User: What surface of the target does this antibody Fv cover? The target is a bacterial winged helix DNA-binding domain-containing protein.

Target: MPKSSKDLLEFWEEQMKLSHTSSNYFFRKSPSHYHMMLIVMHSYKKSENLSVEELKTRLFKTSRPKSALMIKEACEKNFFSLEKKGKDHRKKYVVPTQGFIEEFSNYLTTLKSLSF

Starting binder: VH: EVQLLESGGGLVQPGGSLRLSCAASGFTFSDFNMSWVRQAPGKGLEWVSSINKNGQLTYYADSVKGRFTISRDNSKNTLYLQMNSLRAEDTAVYYCARLQDRVGPSEENESVWGQGTTVTVSS VL: QAVLTQPASLSASPGASASLTCTLRSGKNLDYAYIYWYQQKPGSPPQYLLRYQSDSIKQQGSGVPSRFSGSKDASANAGILLISGLQSEDEADYYCMILHKWKVVFGGGTKLTVL

The predicted pose of the binder on its target:
Amino acid sequence: MPKSSKDLLEFWEEQMKLSHTSSNYFFRKSPSHYHMMLIVMHSYKKSENLSVEELKTRLFKTSRPKSALMIKEACEKNFFSLEKKGKDHRKKYVVPTQGFIEEFSNYLTTLKSLSF
Amino acid sequence: EVQLLESGGGLVQPGGSLRLSCAASGFTFSDFNMSWVRQAPGKGLEWVSSINKNGQLTYYADSVKGRFTISRDNSKNTLYLQMNSLRAEDTAVYYCARLQDRVGPSEENESVWGQGTTVTVSS
Amino acid sequence: QAVLTQPASLSASPGASASLTCTLRSGKNLDYAYIYWYQQKPGSPPQYLLRYQSDSIKQQGSGVPSRFSGSKDASANAGILLISGLQSEDEADYYCMILHKWKVVFGGGTKLTVL
Repeated sequence: MPKSSKDLLEFWEEQMKLSHTSSNYFFRKSPSHYHMMLIVMHSYKKSENLSVEELKTRLFKTSRPKSALMIKEACEKNFFSLEKKGKDHRKKYVVPTQGFIEEFSNYLTTLKSLSF
Repeated sequence: EVQLLESGGGLVQPGGSLRLSCAASGFTFSDFNMSWVRQAPGKGLEWVSSINKNGQLTYYADSVKGRFTISRDNSKNTLYLQMNSLRAEDTAVYYCARLQDRVGPSEENESVWGQGTTVTVSS
Repeated sequence: QAVLTQPASLSASPGASASLTCTLRSGKNLDYAYIYWYQQKPGSPPQYLLRYQSDSIKQQGSGVPSRFSGSKDASANAGILLISGLQSEDEADYYCMILHKWKVVFGGGTKLTVL
């Protein structure tokens, strides 16, 4: 039996068993939820500003109203926050919260432990 | 000016109850998570409880879970801590704090502390 | 084992530098940790100094002098608060803080004495 298929199965199952407050379940509800997570975390690590309007347009096969709802839900669950930057007081930027950053770092650590 | 003002501290017997309040001003209270942090005489800071901006998520230190209840009233810009079954080890100055889990550079992400209210639990 | 460990005390001379450590419990991911630092003087509430995750992800508190800075020491698994050009008013208790499992965790604090 190839180790990688069993390891991937077990990895996925462990991610989905985490508590209902865990970001792992939320960001795996759909491909666009997972895509949103990756965009936000990439922008954070690069110290790049990611506006709410930019994020709404980037989500894979996702309408702007659905993107807005997904961002709102992530904020209500305390995975993301909306912040103001600079002189443009009306433009809001999406950043991860520290609780989510910790969960994402654990996800990456476990993913890196897999033999690919 | 951002301000947090605690009240409701006092002397209480073991097993008694107190309710602390924290009046917030100078910022949009409903946009921020809020916390209680305590400091026993001559001791360090100990986080007690936090509540998210809409009040739906609450977190407690193991030492107070089941005895203390954090709540907020966003229409009154007020944070509360209901303390039941008080013990001598709960004696401390209790601080209301705006501690954020946000990571952006906004000045809104700076921590803000009240001046504290003293709770003394003794016979 | 405590999540954050700080030395109980540290002494340094005026004009010198002090390096205050905040050691994460073994197994904690230092790289992603966003470490907060607070100063507390006797009879006063804590005051926010700064927070540090990396040189590109950090924030100095409003009105906090640039002689206060944050860093990390990967070999010690620790966050560092560096105070350069020590002044007598820097004599205080210093606390580090992180979020861990959605909860707030403080270090035990370091009393800095400026002789």

Model: It covers helical patches around target Tyr44, Lys77 and Gln98 to Ser105, plus neighbouring loops and strands carrying Glu83 and Val95. All structures and effects here are predictions, with no binding measurements behind them. HC and LC mark the binder's heavy and light chains, each numbered sequentially.

User: LC Trp102 rests against target Phe79, Gly99, Phe100 and Glu103, hydrogen-bonding to the last. Does W102N make the binder stick better?

Model: No, predicted binding is far worse, and no reliable pose emerges. Asparagine is probably too short to cover this patch and reach Glu103.

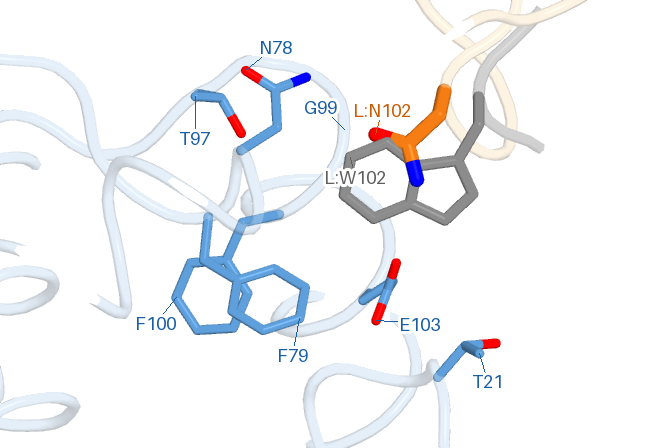
LC W102N, with the old side chain gray, the new one orange, and target residues including Phe79 and Glu103 blue. Only one of the repeated predictions is pictured each time, with dashes for its possible hydrogen bonds; the description keeps to bonds found in a majority of the models.

User: HC Gly104 and LC Lys101 make backbone hydrogen bonds to target Glu83 and Glu102, respectively. How does HC G104H/LC K101Y alter the interaction?

Model: The modelled interaction is diminished. The new contacts are uncertain, and either replacement could be responsible.

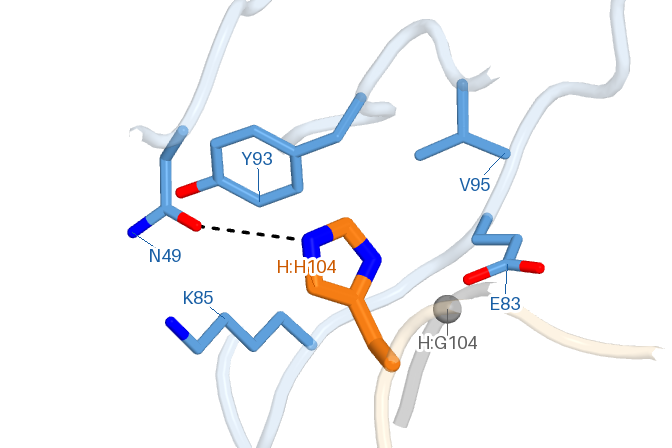
HC G104H beside target Glu83, Lys85 and Val95.

User: Is HC G104E alone, at that same Glu83 contact, a better binder than the parent sequence?

Model: No, it is predicted to be much poorer, with no dependable pose. Glutamate may crowd the site or repel target Glu83.

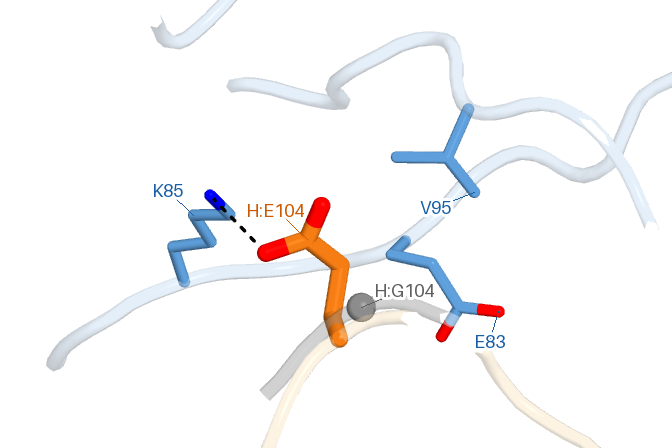
HC G104E near target Glu83, Lys85 and Val95.

User: HC Val103, in CDR-H3, nestles among target Tyr44, Val95, Pro96, Gln98 and Ile101. Does V103Y improve binding?

Model: No, computed binding falls sharply. The design cannot be placed reliably, but a tyrosine ring probably overfills a hollow suited to valine.

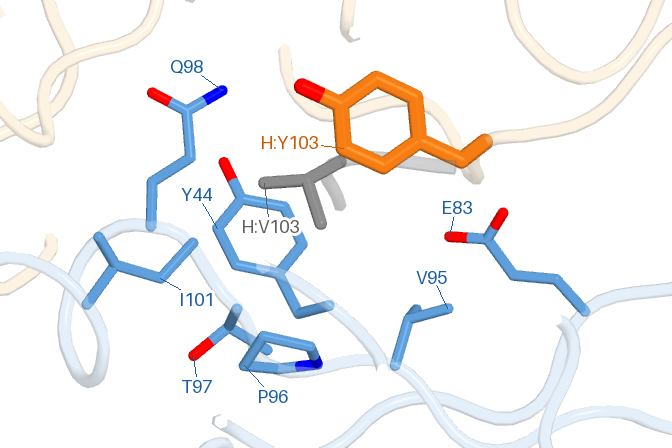
HC V103Y laid onto the parent's pose, among target Tyr44, Val95 and Ile101.

User: HC Leu57, in CDR-H2, leans on target Lys77. What does L57E do to the interaction?

Model: It weakens in the prediction, and the pose is unclear. Although glutamate could pair with lysine, nonpolar contact with the lysine's carbon chain may matter more.

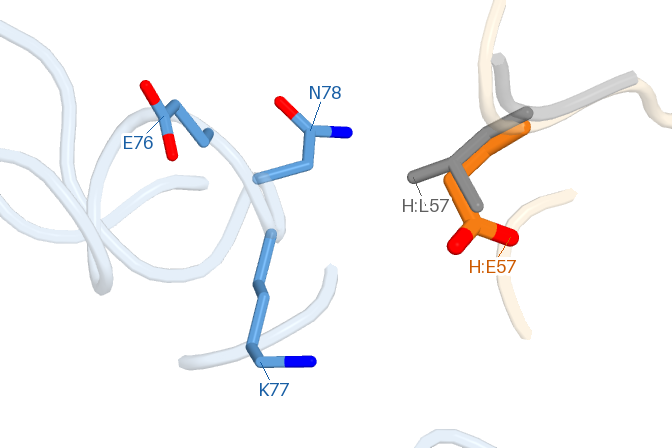
HC L57E beside target Glu76, Lys77 and Asn78.

User: HC Asp101 hydrogen-bonds to target Asn78, touches Thr97 and pairs backbone to backbone with Gln98. Is the D101G design better?

Model: No, it is expected to bind far more poorly, and its placement is unresolved. Glycine removes the side-chain contacts and may loosen CDR-H3.

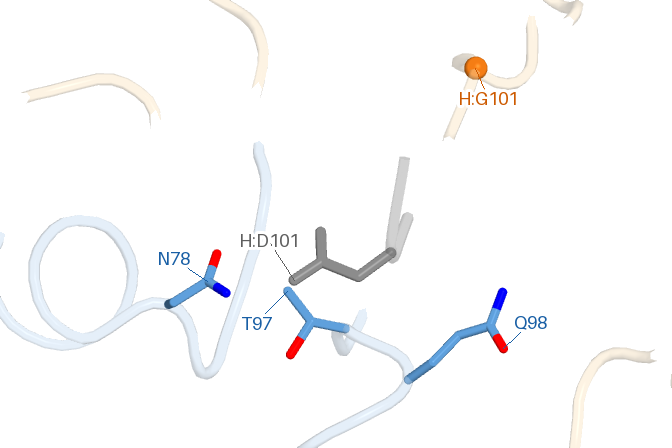
HC D101G laid onto the parent's pose, with target Asn78, Thr97 and Gln98.

User: LC Tyr32, in CDR-L1, lies against target Ile101 and Ser105. Does Y32F help?

Model: No, predicted binding stays roughly where it is. Phenylalanine keeps both contacts, suggesting the hydroxyl is dispensable, though LC Ser56 loses its backbone hydrogen bond to target Ser47. The starting binder remains the parent sequence.

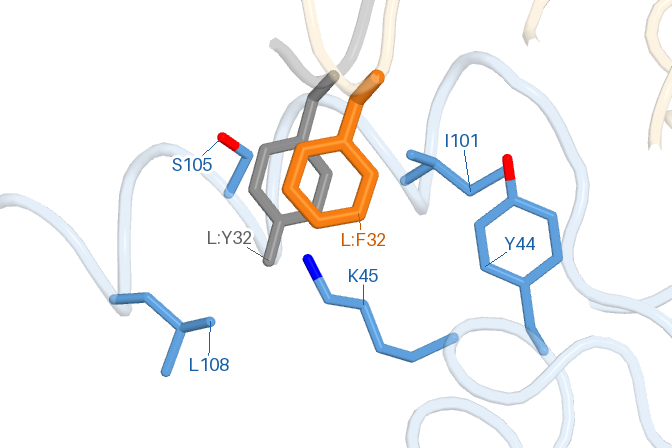
LC Y32F near target Ile101 and Ser105.

User: HC Asp101 holds target Asn78, Thr97 and Gln98, and LC Tyr34 also rests on Gln98. How does HC D101R/LC Y34T change the interaction?

Model: The computed interaction is greatly diminished, without a trustworthy pose. The charge reversal and the lost ring could each hurt, and this design cannot separate them.

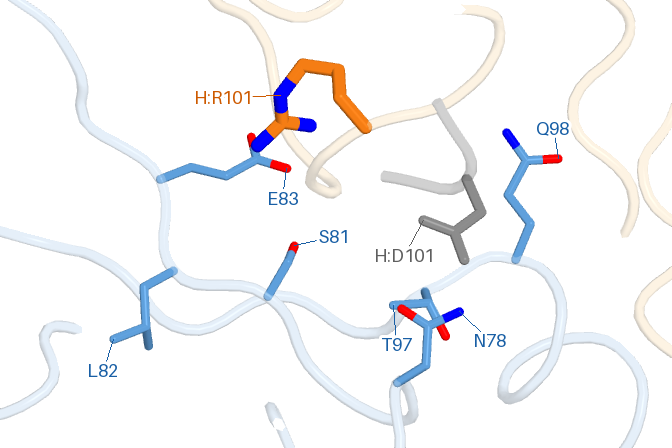
HC D101R laid onto the parent's pose, near target Asn78, Glu83 and Gln98.

User: Back at LC Trp102, on the target's Phe79 and Glu103 patch, is W102R better than the parent sequence?

Model: Yes, it is predicted to be a far better binder, and it becomes the parent sequence. Arginine still lies on target Phe79 and Gly99, forms a salt bridge with Glu103 and hydrogen-bonds to the Asn78 backbone. It probably supplies the reach that asparagine lacks, plus a complementary charge.

Elsewhere, hydrogen bonds appear from the HC Arg102 backbone, LC Lys28 and LC Tyr34 to target Gln98, Asn106 and Tyr44, respectively. Those from HC Asn109 to target Glu83 and LC Ser56 to target Ser47 disappear, and LC Ile57 eases off target Tyr44.

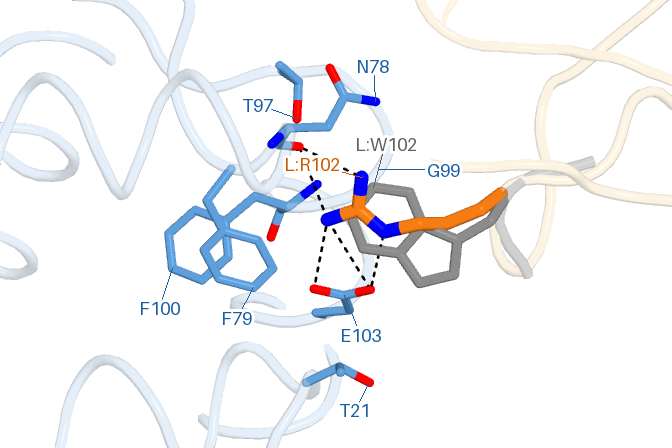
LC W102R among target Asn78, Phe79, Gly99 and Glu103.

User: The HC Gly104 backbone still bonds to target Glu83. Does G104R tighten binding?

Model: No, modelled binding is far worse, with no settled pose. Since both charges fare badly, this position likely needs glycine's small size or backbone flexibility.

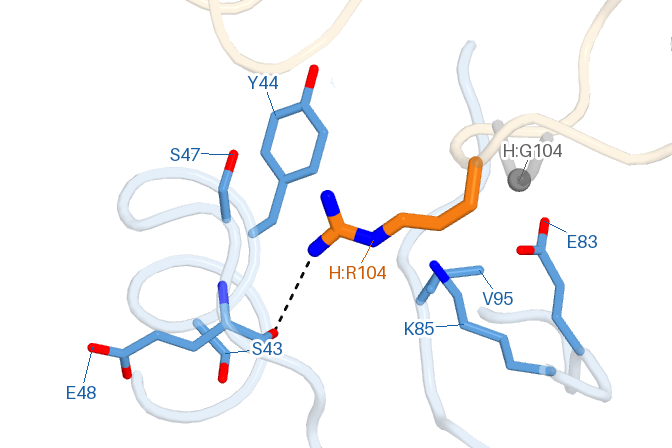
HC G104R with target Tyr44, Glu48 and Glu83.

User: LC Tyr34 now hydrogen-bonds to target Tyr44 while resting on Gln98. How does Y34L affect the interaction?

Model: The predicted interaction is much weaker. Leucine's contacts cannot be assigned, but it lacks both the flat ring and the hydroxyl, which plausibly explains the drop.

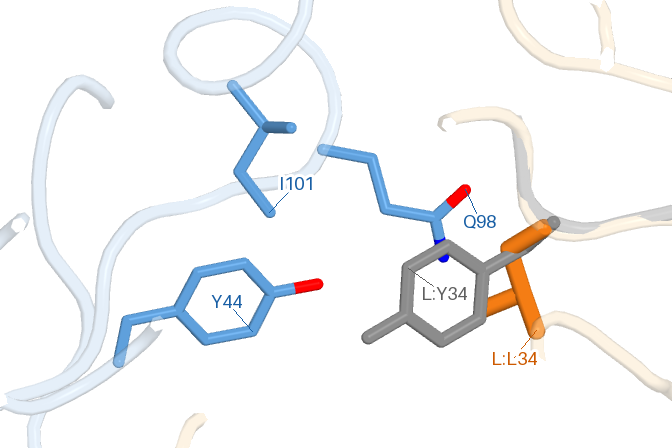
LC Y34L laid onto the parent's pose, beside target Tyr44, Gln98 and Ile101.

User: LC Ile57, in CDR-L2, only grazes target Tyr44. Is the I57R design a better binder?

Model: Yes, it is computed to be better, and the replacement joins the parent sequence. Arginine lies along target Tyr44 and hydrogen-bonds to its backbone and to Ser47. Its length and polar tip seem to outweigh two losses: the LC Tyr34 bond to target Tyr44, and LC Tyr36 packing against target Gln98.

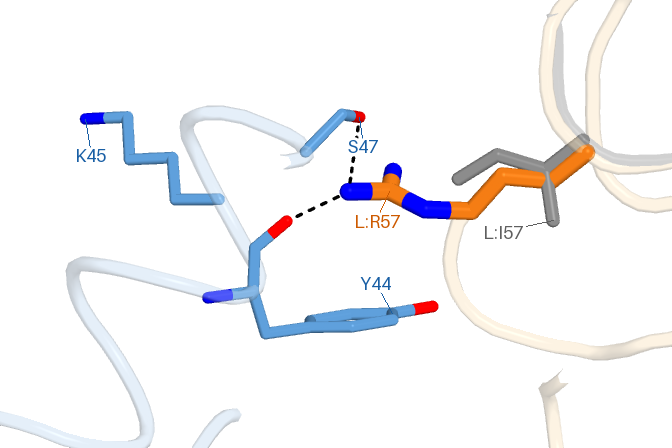
LC I57R beside target Tyr44, Lys45 and Ser47.

User: HC Asn54 brushes target Glu76, and LC Leu99 sits against target Gln98. Does HC N54R/LC L99H improve binding?

Model: No, expected binding is far worse. The arginine finds no lasting partner, while the histidine stays on Gln98. HC Val103 gains contact with target Ile101, and HC Pro105 with target Lys85 and Tyr93, but HC Asp101 loses its hold on target Asn78, Thr97 and Gln98. That loss may explain the result, though neither replacement can be singled out.

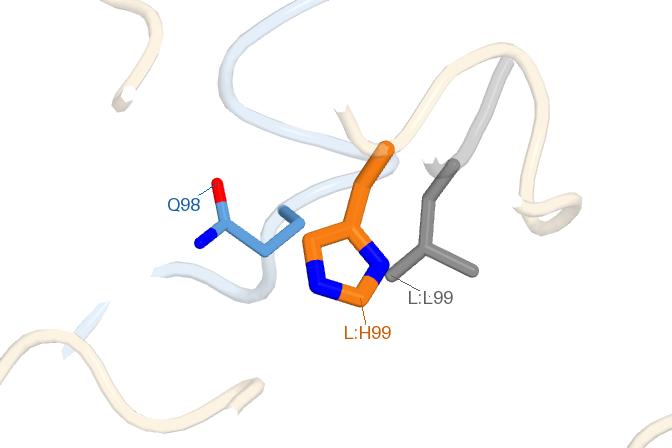
LC L99H next to target Gln98.

User: HC Gln56 has no consistent contact with the target. How does Q56S alter the interaction?

Model: Its predicted strength is essentially unaltered, so the parent sequence stays. Serine just skims target Glu76, and LC Arg57 adds a hydrogen bond to the target Lys45 backbone without evident benefit.

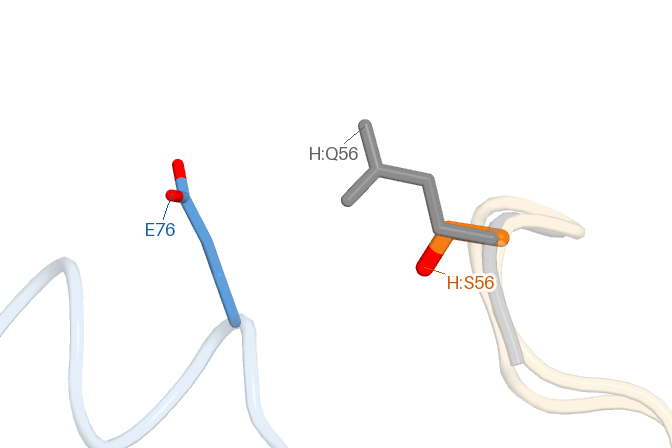
HC Q56S near target Glu76.

User: LC Lys28 hydrogen-bonds to target Asn106, while LC Tyr32 now touches target Ile101 and Glu102, hydrogen-bonding to the latter. Is LC K28I/Y32A better than the parent sequence?

Model: Yes, it is modelled as the better binder, and both replacements are kept. Isoleucine only brushes target Glu102, and alanine scarcely reaches Ile101 and Ser105, so their own contacts do not explain the gain. The effect may be indirect, as LC Tyr34 regains its bond to target Tyr44 and LC Tyr36 settles back against target Gln98. Neither replacement can be credited alone.

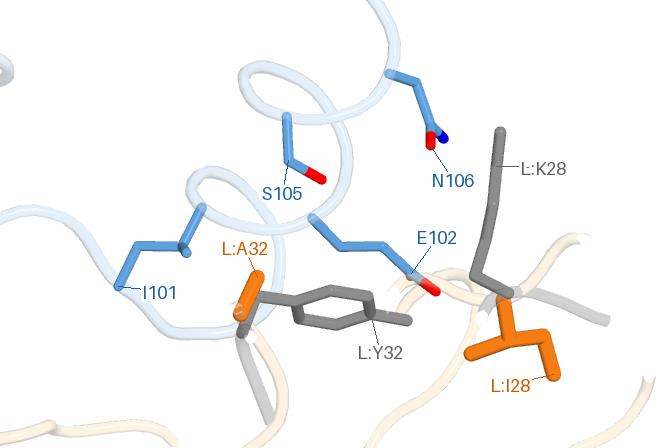
LC K28I/Y32A with target Ile101, Glu102, Ser105 and Asn106.

User: Which design is best overall?

Model: LC K28I/Y32A/I57R/W102R, with HC unchanged. It is predicted to bind far better than the start, with a confidently modelled interface.

Its sequence: VH: EVQLLESGGGLVQPGGSLRLSCAASGFTFSDFNMSWVRQAPGKGLEWVSSINKNGQLTYYADSVKGRFTISRDNSKNTLYLQMNSLRAEDTAVYYCARLQDRVGPSEENESVWGQGTTVTVSS VL: QAVLTQPASLSASPGASASLTCTLRSGINLDAAYIYWYQQKPGSPPQYLLRYQSDSRKQQGSGVPSRFSGSKDASANAGILLISGLQSEDEADYYCMILHKRKVVFGGGTKLTVL

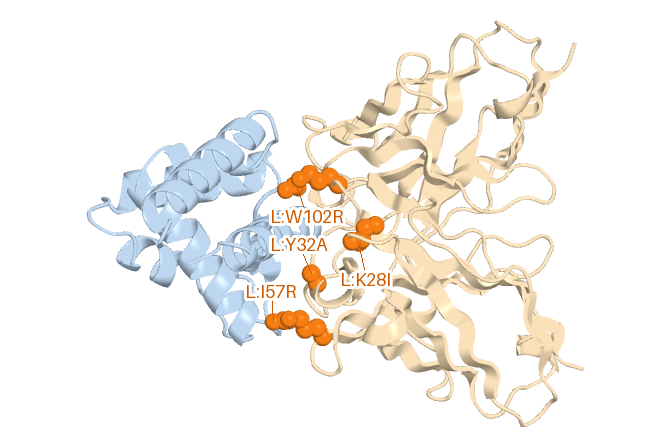
The whole complex, with the target pale blue, the binder pale orange and the replaced side chains as orange spheres.

User: What does this target want from a binder?

Model: The predictions favor long, positively charged side chains at two sites: LC Arg102, across target Phe79 to Glu103, and LC Arg57, by target Tyr44 and Ser47. In CDR-H3, they favor HC Asp101 bonding to target Asn78 and Gln98, compact HC Val103 against target Tyr44 and Val95, and HC Gly104 at target Glu83. LC Tyr34, Tyr36 and Leu99 surround target Gln98, LC His100 and the LC Lys101 backbone bond to target Glu102, and nonpolar HC Leu57 suits target Lys77. LC position 32 needs no ring, at least alongside LC Ile28.

They disfavor extra bulk at HC 103 or 104, a short polar residue at LC 102, glutamate at HC 57, and losing HC Asp101 or LC Tyr34. A nearby opposite charge is not enough on its own, as the side chain apparently also has to fit.